# Editing an antibody against a DUF2513 domain-containing protein

A loop methionine, with a histidine beside it, is the landmark of this site on the target, a DUF2513 domain-containing protein from Herbaspirillum. The binder is an antibody Fv.

Target sequence: MKRDKALMGEILKQLASFGTLYGDVEKIQSALPGQVAPEVILHHLRLLYDRGLAAVDMHNFWRVTDQGYDALEAGGDLFSKHDAPPPGHRGIDN

Starting design: VH: QVQLVQSGAEVKKPGASVKVSCKAFGYTFDAASIHWVRQAPGQGLEWVGWIIPFLGKTRYAQKFQGRVTMTRDTSISTAYMELSRLRSDDTAVYYCARIGGSKTKSGYLYWGQGTMVTVSS VL: DIQMTQSPSSVSASVGDRVTIACQASQSVGNYLNWYQQRPGKAPQLLIYKASSLQSGVPSRFSGSGSGTDFTLTINSLQPEDFATYYCQQVFTDTMTFGGGTKLEIK

Folding the sequences together gives this model.
Amino acid sequence: MKRDKALMGEILKQLASFGTLYGDVEKIQSALPGQVAPEVILHHLRLLYDRGLAAVDMHNFWRVTDQGYDALEAGGDLFSKHDAPPPGHRGIDN
Amino acid sequence: QVQLVQSGAEVKKPGASVKVSCKAFGYTFDAASIHWVRQAPGQGLEWVGWIIPFLGKTRYAQKFQGRVTMTRDTSISTAYMELSRLRSDDTAVYYCARIGGSKTKSGYLYWGQGTMVTVSS
Amino acid sequence: DIQMTQSPSSVSASVGDRVTIACQASQSVGNYLNWYQQRPGKAPQLLIYKASSLQSGVPSRFSGSGSGTDFTLTINSLQPEDFATYYCQQVFTDTMTFGGGTKLEIK
């Protein structure tokens, strides 16, 4: 199954929109435009997990990680290289 | 149309091992965790553990640590629970269960039919 | 592990009665509390999740209440099909704990 970068970004965006609620595959599917198959959503959730942008708990509930929020705040650049600034350097002047 | 179908009844001697299977239908297997719950005859429900199929990560109730192993085969949408060094008080019906999703906040909406494991000399 | 204590362990009642079953957690579980019904020879069925939310298809005579450590399942106007065993379950921790059960018997 191919990687759809736009879908990865949209899934992460929808997870972030749930606030303090966790998302499962069914809730994510309902929030996405069109009819995206659960297998496609799960594939892209795996890719987000592999990049440290999303995490999953013992009930298969998904949430956005701190790095995932950094990616969303940077305009959805999910493919920053590992030499990107640490999250604490996102322009916070203290 | 989510369905969990378990392997058939087993009769075992003390000291043996048993491996119960739970085949999932009607959903993407990696999309939800599988929990195992047992019930001895005339007794209440007892949580045994869970597996996250996506990760293969497990958590077991303390009383089963060292005797239970939960695994899965995602290619056939099947979860397994193996219990070793069986004792007569392991005689029970063993259920697999899946949560109903975020709507039910970890409620076990879907249950297998149960697998009777009898441990006797 | 969080211990879940149900009371009573059994209750006899008649069709039409109001029945209340209590569940107490050894420490706060917030509203992460589920209720199940189990009829003889059957797998359990989810009745209530999140302490007070009715699962789809469950009759409105069932209700759940409470938060923290003290929870109640109430059955208003008991029906013949309600004679079963009821279990609470905490899902606050990753070691899911059931109560000991309450058997509801016909009087």
């Amino acid at each position: 199954m191919k990687r759809d970068k736009a879908l990865m970004g949209e899934i992460l965006k929808q997870l972030a929109s749930f606030g303090t609620l966790y998302g499962d595959v069914e809730k994510i599917q309902s929030a996405l435009p069109g009819q995206v198959a659960p297998e496609v959503i799960l594939h892209h959730l795996r890719l987000l997990y592999d990049r440290g942008l999303a995490a999953v708990d013992m009930h298969n509930f998904w949430r956005v990680t701190d790095q995932g929020y950094d990616a969303l705040e940077a305009g959805g650049d999910l493919f920053s290289k590992h030499d990107a600034p640490p999250p604490g350097h996102r322009g916070i002047d203290n | 149309q989510v369905q969990l179908v378990q392997s058939g009844a087993e009769v075992k001697k003390p000291g043996a091992s048993v491996k119960v299977s739970c085949k999932a239908f009607g959903y993407t297997f990696d999309a939800a965790s599988i929990h195992w719950v047992r019930q001895a005859p005339g007794q209440g429900l007892e949580w045994v553990g869970w597996i996250i199929p996506f990760l293969g990560k497990t958590r077991y109730a303390q009383k089963f640590q060292g005797r239970v192993t939960m695994t899965r085969d995602t290619s056939i949408s099947t979860a397994y629970m193996e219990l070793s060094r069986l004792r007569s008080d392991d005689t029970a019906v063993y259920y697999c269960a899946r949560i109903g999703g975020s709507k039910t906040k970890s409620g076990y909406l879907y249950w297998g039919q149960g697998t009777m494991v009898t441990v006797s000399s | 592990d969080i211990q879940m204590t149900q009371s009573p362990s059994s209750v006899s009642a008649s069709v039409g009665d109001r029945v209340t079953i209590a569940c107490q957690a050894s420490q706060s579980v917030g509203n992460y509390l589920n209720w199940y019904q189990q009829r003889p020879g059957k797998a359990p069925q989810l009745l209530i999740y999140k302490a007070s939310s009715l699962q789809s298809g469950v009759p409105s005579r069932f209700s759940g209440s409470g938060s923290g450590t003290d929870f109640t399942l109430t059955i208003n106007s008991l029906q013949p099909e309600d004679f079963a065993t009821y279990y609470c379950q905490q899902v606050f921790t990753d070691t899911m704990t059931f109560g000991g059960g309450t058997k509801l018997e016909i009087k």

Every binding outcome here is computed, as is every structure, and nothing is measured. Numbering is sequential along each chain rather than by an antibody scheme.

Initially, heavy-chain W50 and I52 and light-chain D94 and M96 gather around that methionine, target M58. Each trial is compared with the reference, the best design so far.

## 1. Heavy-chain S102G

In this binder, heavy-chain S102G reduces predicted binding. The serine, in CDR-H3, makes a backbone hydrogen bond to target D24, whereas the variant cannot be placed reliably. Glycine keeps the backbone atoms, so the cost may lie in a floppier loop. The serine stays.

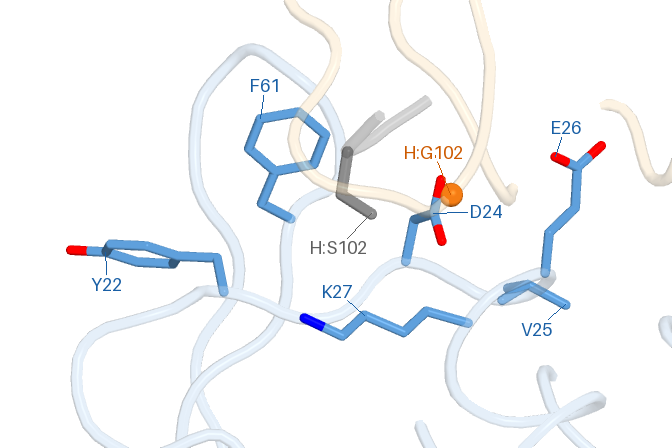
Heavy-chain S102G is laid onto the earlier pose near target D24, E26 and F61, with the old side chain gray, the new orange and the target's residues blue. Here and below, any dashes link polar atoms that lie close in one sampled model; the text counts only contacts that most of the models share.

## 2. Heavy-chain W50M

The heavy-chain W50M variant's modelled grip is about as tight as before. Methionine replaces the CDR-H2 tryptophan against target M58, although light-chain D94 and M96 lose their packing there. An aromatic ring seems dispensable, but with nothing gained, the reference stands.

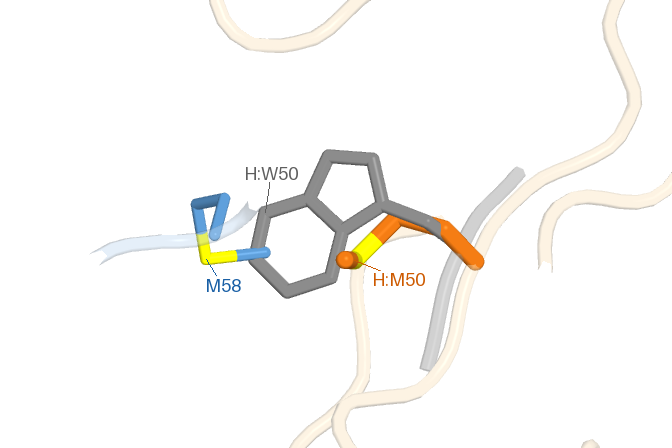
Heavy-chain W50M is shown beside target M58.

## 3. Heavy-chain H35N and I52K

Once heavy-chain H35N and I52K are in the sequence, affinity is expected to be far lower. In the reference, H35 of CDR-H1 grazes target M58 and H59, and I52 of CDR-H2 rests against M58. The variant has no dependable pose and is dropped. Placing a charged lysine against methionine is plausibly costly, but the edits cannot be separated.

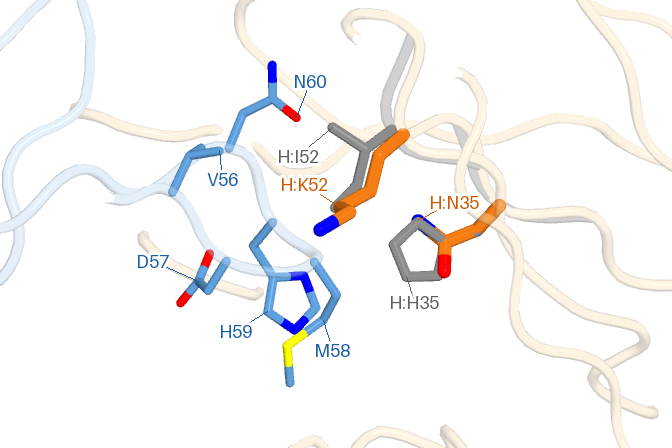
Heavy-chain H35N and I52K are laid onto the earlier pose near target V56, M58 and H59.

## 4. Heavy-chain R98T and light-chain M96Y

Heavy-chain R98T and light-chain M96Y modify the binder together, and its predicted affinity falls sharply. R98 has no consistent target contact, while M96, in CDR-L3, lies against target M58 and H59. No trustworthy pose emerges. The arginine may support the base of CDR-H3, or a rigid tyrosine may fit poorly. Neither edit is kept.

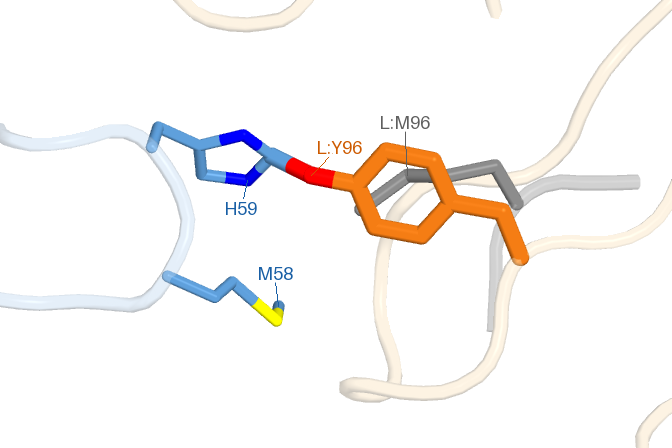
Light-chain M96Y appears with target M58 and H59.

## 5. Heavy-chain G101R and light-chain M96V

Against the reference, heavy-chain G101R with light-chain M96V is predicted to make a poorer binder. G101 in CDR-H3 skims target D24 and F61, and M96 meets target M58 and H59. Arginine might crowd the loop, but the variant's placement is too uncertain to blame either edit. The reference is unchanged.

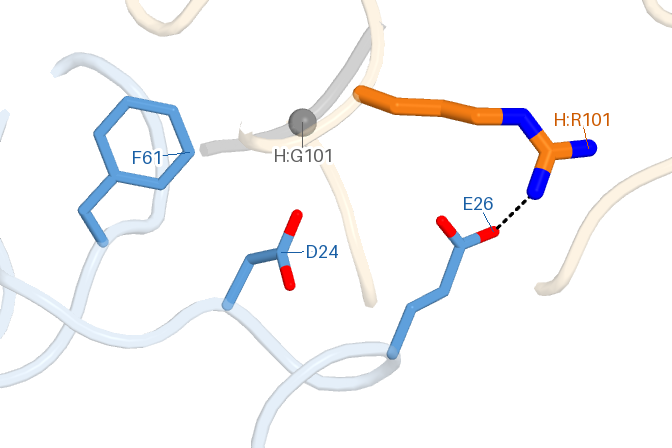
Heavy-chain G101R is drawn with target D24, E26 and F61.

## 6. Heavy-chain F54L and light-chain V91D

The variant with heavy-chain F54L and light-chain V91D seems, in the prediction, to bind more strongly than the reference. In CDR-H2, leucine keeps phenylalanine's contacts with target R46 and W62 and adds L42. In CDR-L3, where valine had no steady partner, aspartate touches and hydrogen-bonds to target H59.

Heavy-chain H35 also gains packing against target M58, and heavy-chain S102 a hydrogen bond to target D24, while heavy-chain S106 and light-chain M96 let go of H59. Better nonpolar fit and a carboxylate partner for the histidine could both contribute. This becomes the reference.

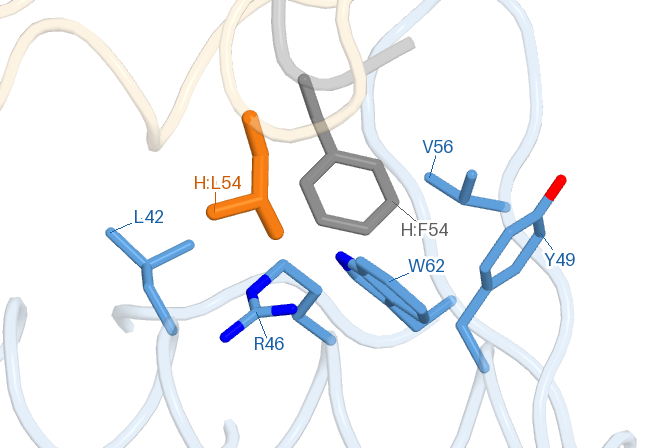
Heavy-chain F54L is shown among target L42, R46 and W62.

## 7. Heavy-chain D30S and L54K

In this binder, heavy-chain D30S and L54K weaken computed binding. Position 30, in CDR-H1, loses its faint contact with target L42 and N60. The pose changes, and where leucine lay against target L42, R46 and W62, lysine now sits near target R63. Lost packing and repulsion between positive charges are likely costs, though D30S may contribute. Both edits are discarded.

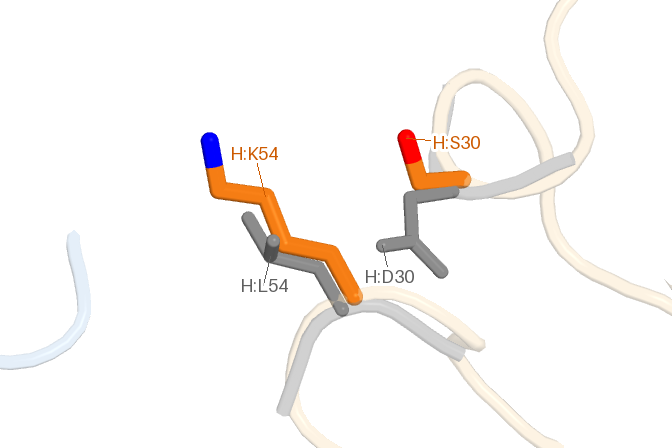
Heavy-chain L54K and D30S are shown with the old binder laid onto the new pose.

## 8. Heavy-chain K57L

The heavy-chain K57L variant's predicted grip is tighter than before. Lysine and leucine alike only brush target Y49 from CDR-H2, and light-chain D94 loses its packing against target M58, so the contacts do not explain the gain. The leucine is carried forward.

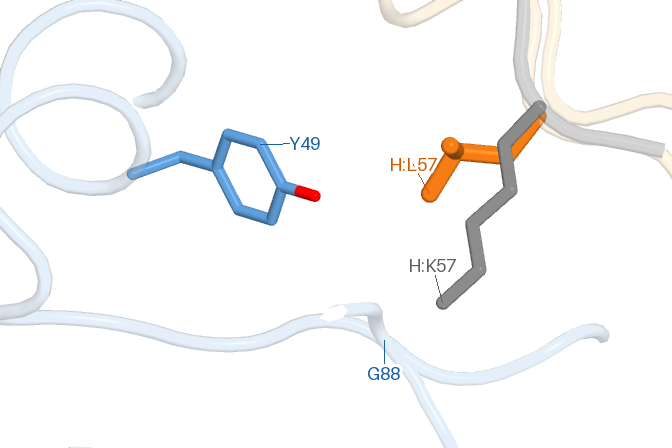
Heavy-chain K57L appears with target Y49 and G88, the old binder laid onto the new pose.

## 9. Light-chain M96W

With light-chain M96W in the sequence, affinity is expected to be lower. Tryptophan keeps methionine's contact with target M58 and adds H59, while light-chain D94 regains M58. Added contact does not account for a loss, though the large ring may be awkward to accommodate. Methionine stays in the reference.

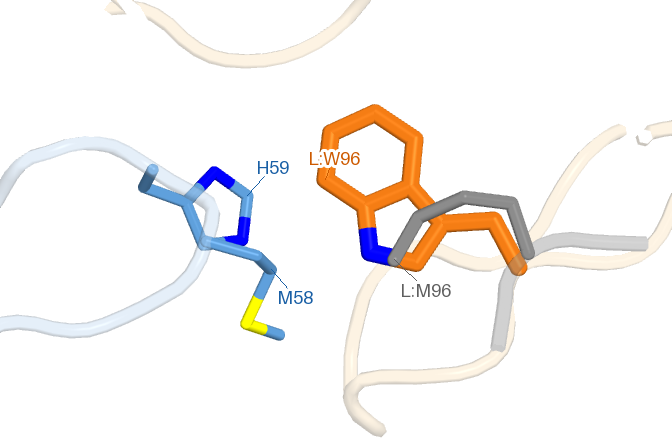
Light-chain M96W is drawn beside target M58 and H59.

## 10. Heavy-chain S33Y and I99V

Heavy-chain S33Y and I99V go in together, and modelled affinity falls steeply. S33 in CDR-H1 hydrogen-bonds to the backbone of target M58, and I99 in CDR-H3 leans on target H59 and F61. Tyrosine is probably too long to reproduce that bond, and valine offers less packing surface. The variant finds no convincing pose and is set aside.

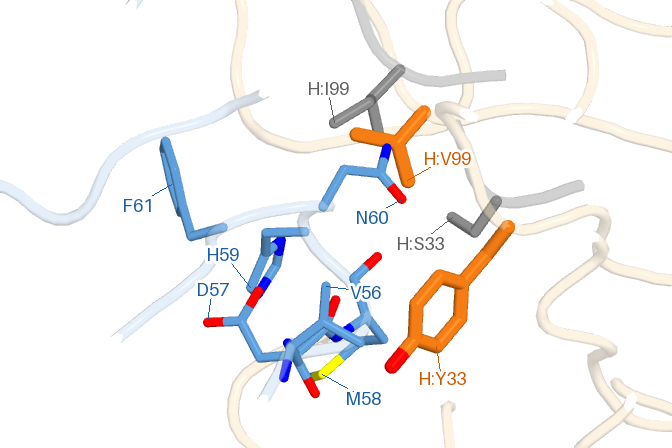
Heavy-chain S33Y and I99V are shown with target M58, H59, N60 and F61.

## 11. Heavy-chain G101A and light-chain K50L

Against the reference, heavy-chain G101A and light-chain K50L are predicted to leave binding about the same. Alanine loses glycine's glancing contact with target D24 and F61, and position 50 in CDR-L2 has no lasting contact either way. Heavy-chain S102 loses its backbone hydrogen bond to target D24, suggesting that this bond is not essential. The reference stands.

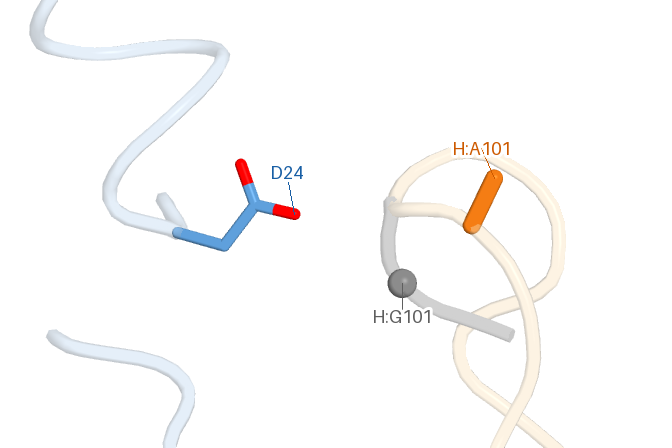
Heavy-chain G101A appears with target D24.

## 12. Heavy-chain A32H and light-chain M96V

As modelled, the variant with heavy-chain A32H and light-chain M96V appears to bind more strongly than the reference. Locally, little changes: position 32 in CDR-H1 still grazes target N60, and valine, like methionine, meets target M58.

The pose shifts, however. Heavy-chain A31 settles against target L42, light-chain Y32 reaches target H59, and light-chain D91 gains a backbone hydrogen bond to that histidine. In exchange, heavy-chain T28 leaves target P38, and heavy-chain A31 and H35 lose hydrogen bonds to target N60 and M58, respectively. This reseating may underlie the gain, but neither edit can claim it alone. Both enter the reference.

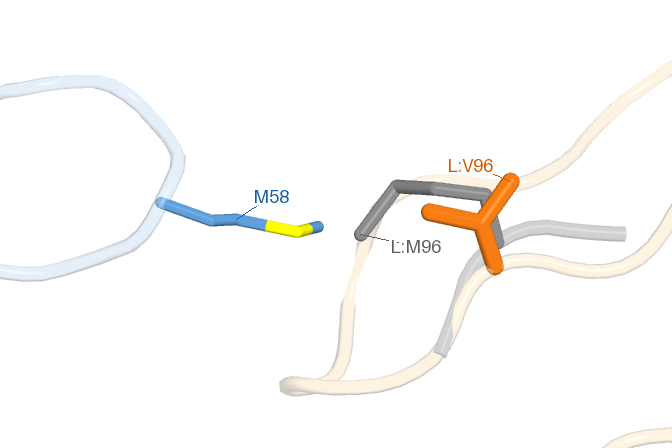
Light-chain M96V is shown beside target M58.

## 13. Light-chain D94M

In this binder, light-chain D94M lowers predicted binding. Both side chains make only marginal contact with target M58, so the contacts offer no explanation. The aspartate is retained.

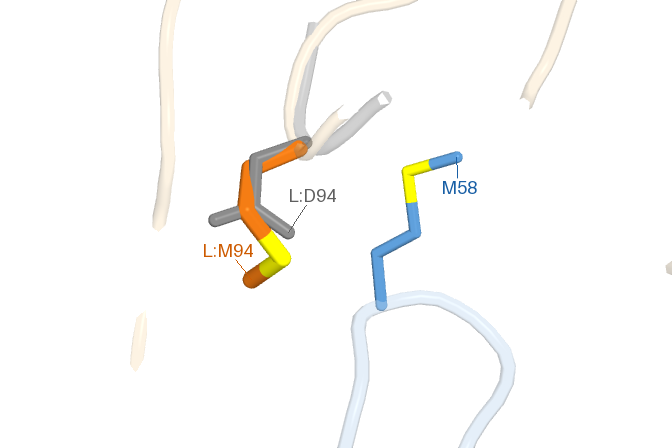
Light-chain D94M is drawn with target M58.

## 14. Heavy-chain A31V and S33Q

With heavy-chain A31V and S33Q, the computed grip is far looser than before. In the reference, A31 touches target L42, while S33 nestles against target M58, hydrogen-bonds to its backbone and makes a backbone hydrogen bond to target N60. The variant cannot be positioned with confidence and is dropped. As in trial 10, enlarging S33 may obstruct a close approach, although neither trial isolates it.

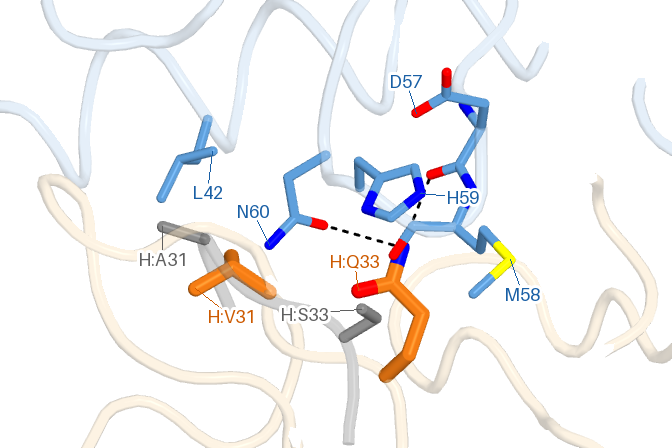
Heavy-chain A31V and S33Q appear with target L42, M58 and N60.

## 15. Heavy-chain L54R and L57I

Once heavy-chain L54R and L57I are in place, affinity is expected to be much lower. In the reference, L54 fits against target L42, R46 and W62, with a backbone hydrogen bond to R46, and L57 now reaches target I92. The variant has no reliable pose. Echoing trial 7, a positive charge probably suits this patch badly, though isoleucine's different branching may also matter. Neither edit is kept.

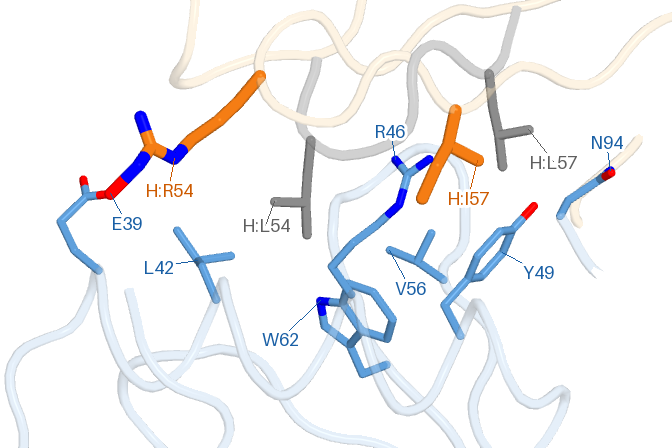
Heavy-chain L54R and L57I are shown with target L42, R46, Y49 and W62.

## The final design and what the target wants

The best design comes from trial 12 and carries heavy-chain A32H, F54L and K57L with light-chain V91D and M96V. It is predicted to bind far better than the start, with moderate confidence in the modelled interface.

Final design: VH: QVQLVQSGAEVKKPGASVKVSCKAFGYTFDAHSIHWVRQAPGQGLEWVGWIIPLLGLTRYAQKFQGRVTMTRDTSISTAYMELSRLRSDDTAVYYCARIGGSKTKSGYLYWGQGTMVTVSS VL: DIQMTQSPSSVSASVGDRVTIACQASQSVGNYLNWYQQRPGKAPQLLIYKASSLQSGVPSRFSGSGSGTDFTLTINSLQPEDFATYYCQQDFTDTVTFGGGTKLEIK

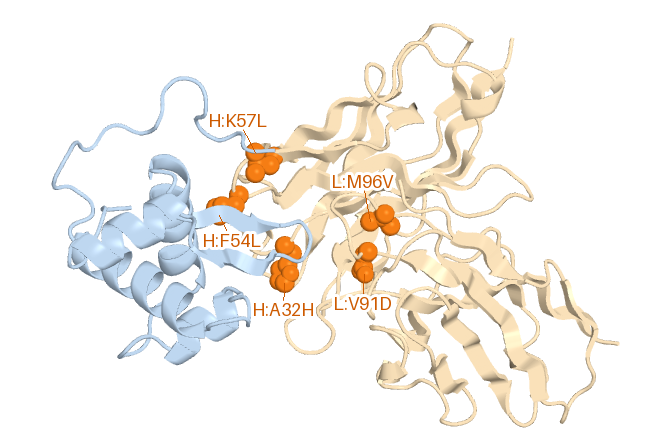
The final complex has the target in pale blue and the binder in pale orange, with side chains that differ from the start as orange spheres.

The predictions favor a largely nonpolar cradle for target M58, formed by heavy-chain W50 and H35 and light-chain V96, with a small hydrogen-bonding serine at heavy-chain 33. Target H59 takes both polar and packing partners: light-chain D91 and Y32, and heavy-chain I99 and K105. In CDR-H2, they favor leucine at heavy-chain 54, against target L42, R46 and W62, and at 57, near target I92.

Single edits argue against glycine at heavy-chain 102, tryptophan at light-chain 96 and methionine at light-chain 94. Paired edits warn, less directly, against bulk at heavy-chain 33 and positive charge at heavy-chain 52 or 54.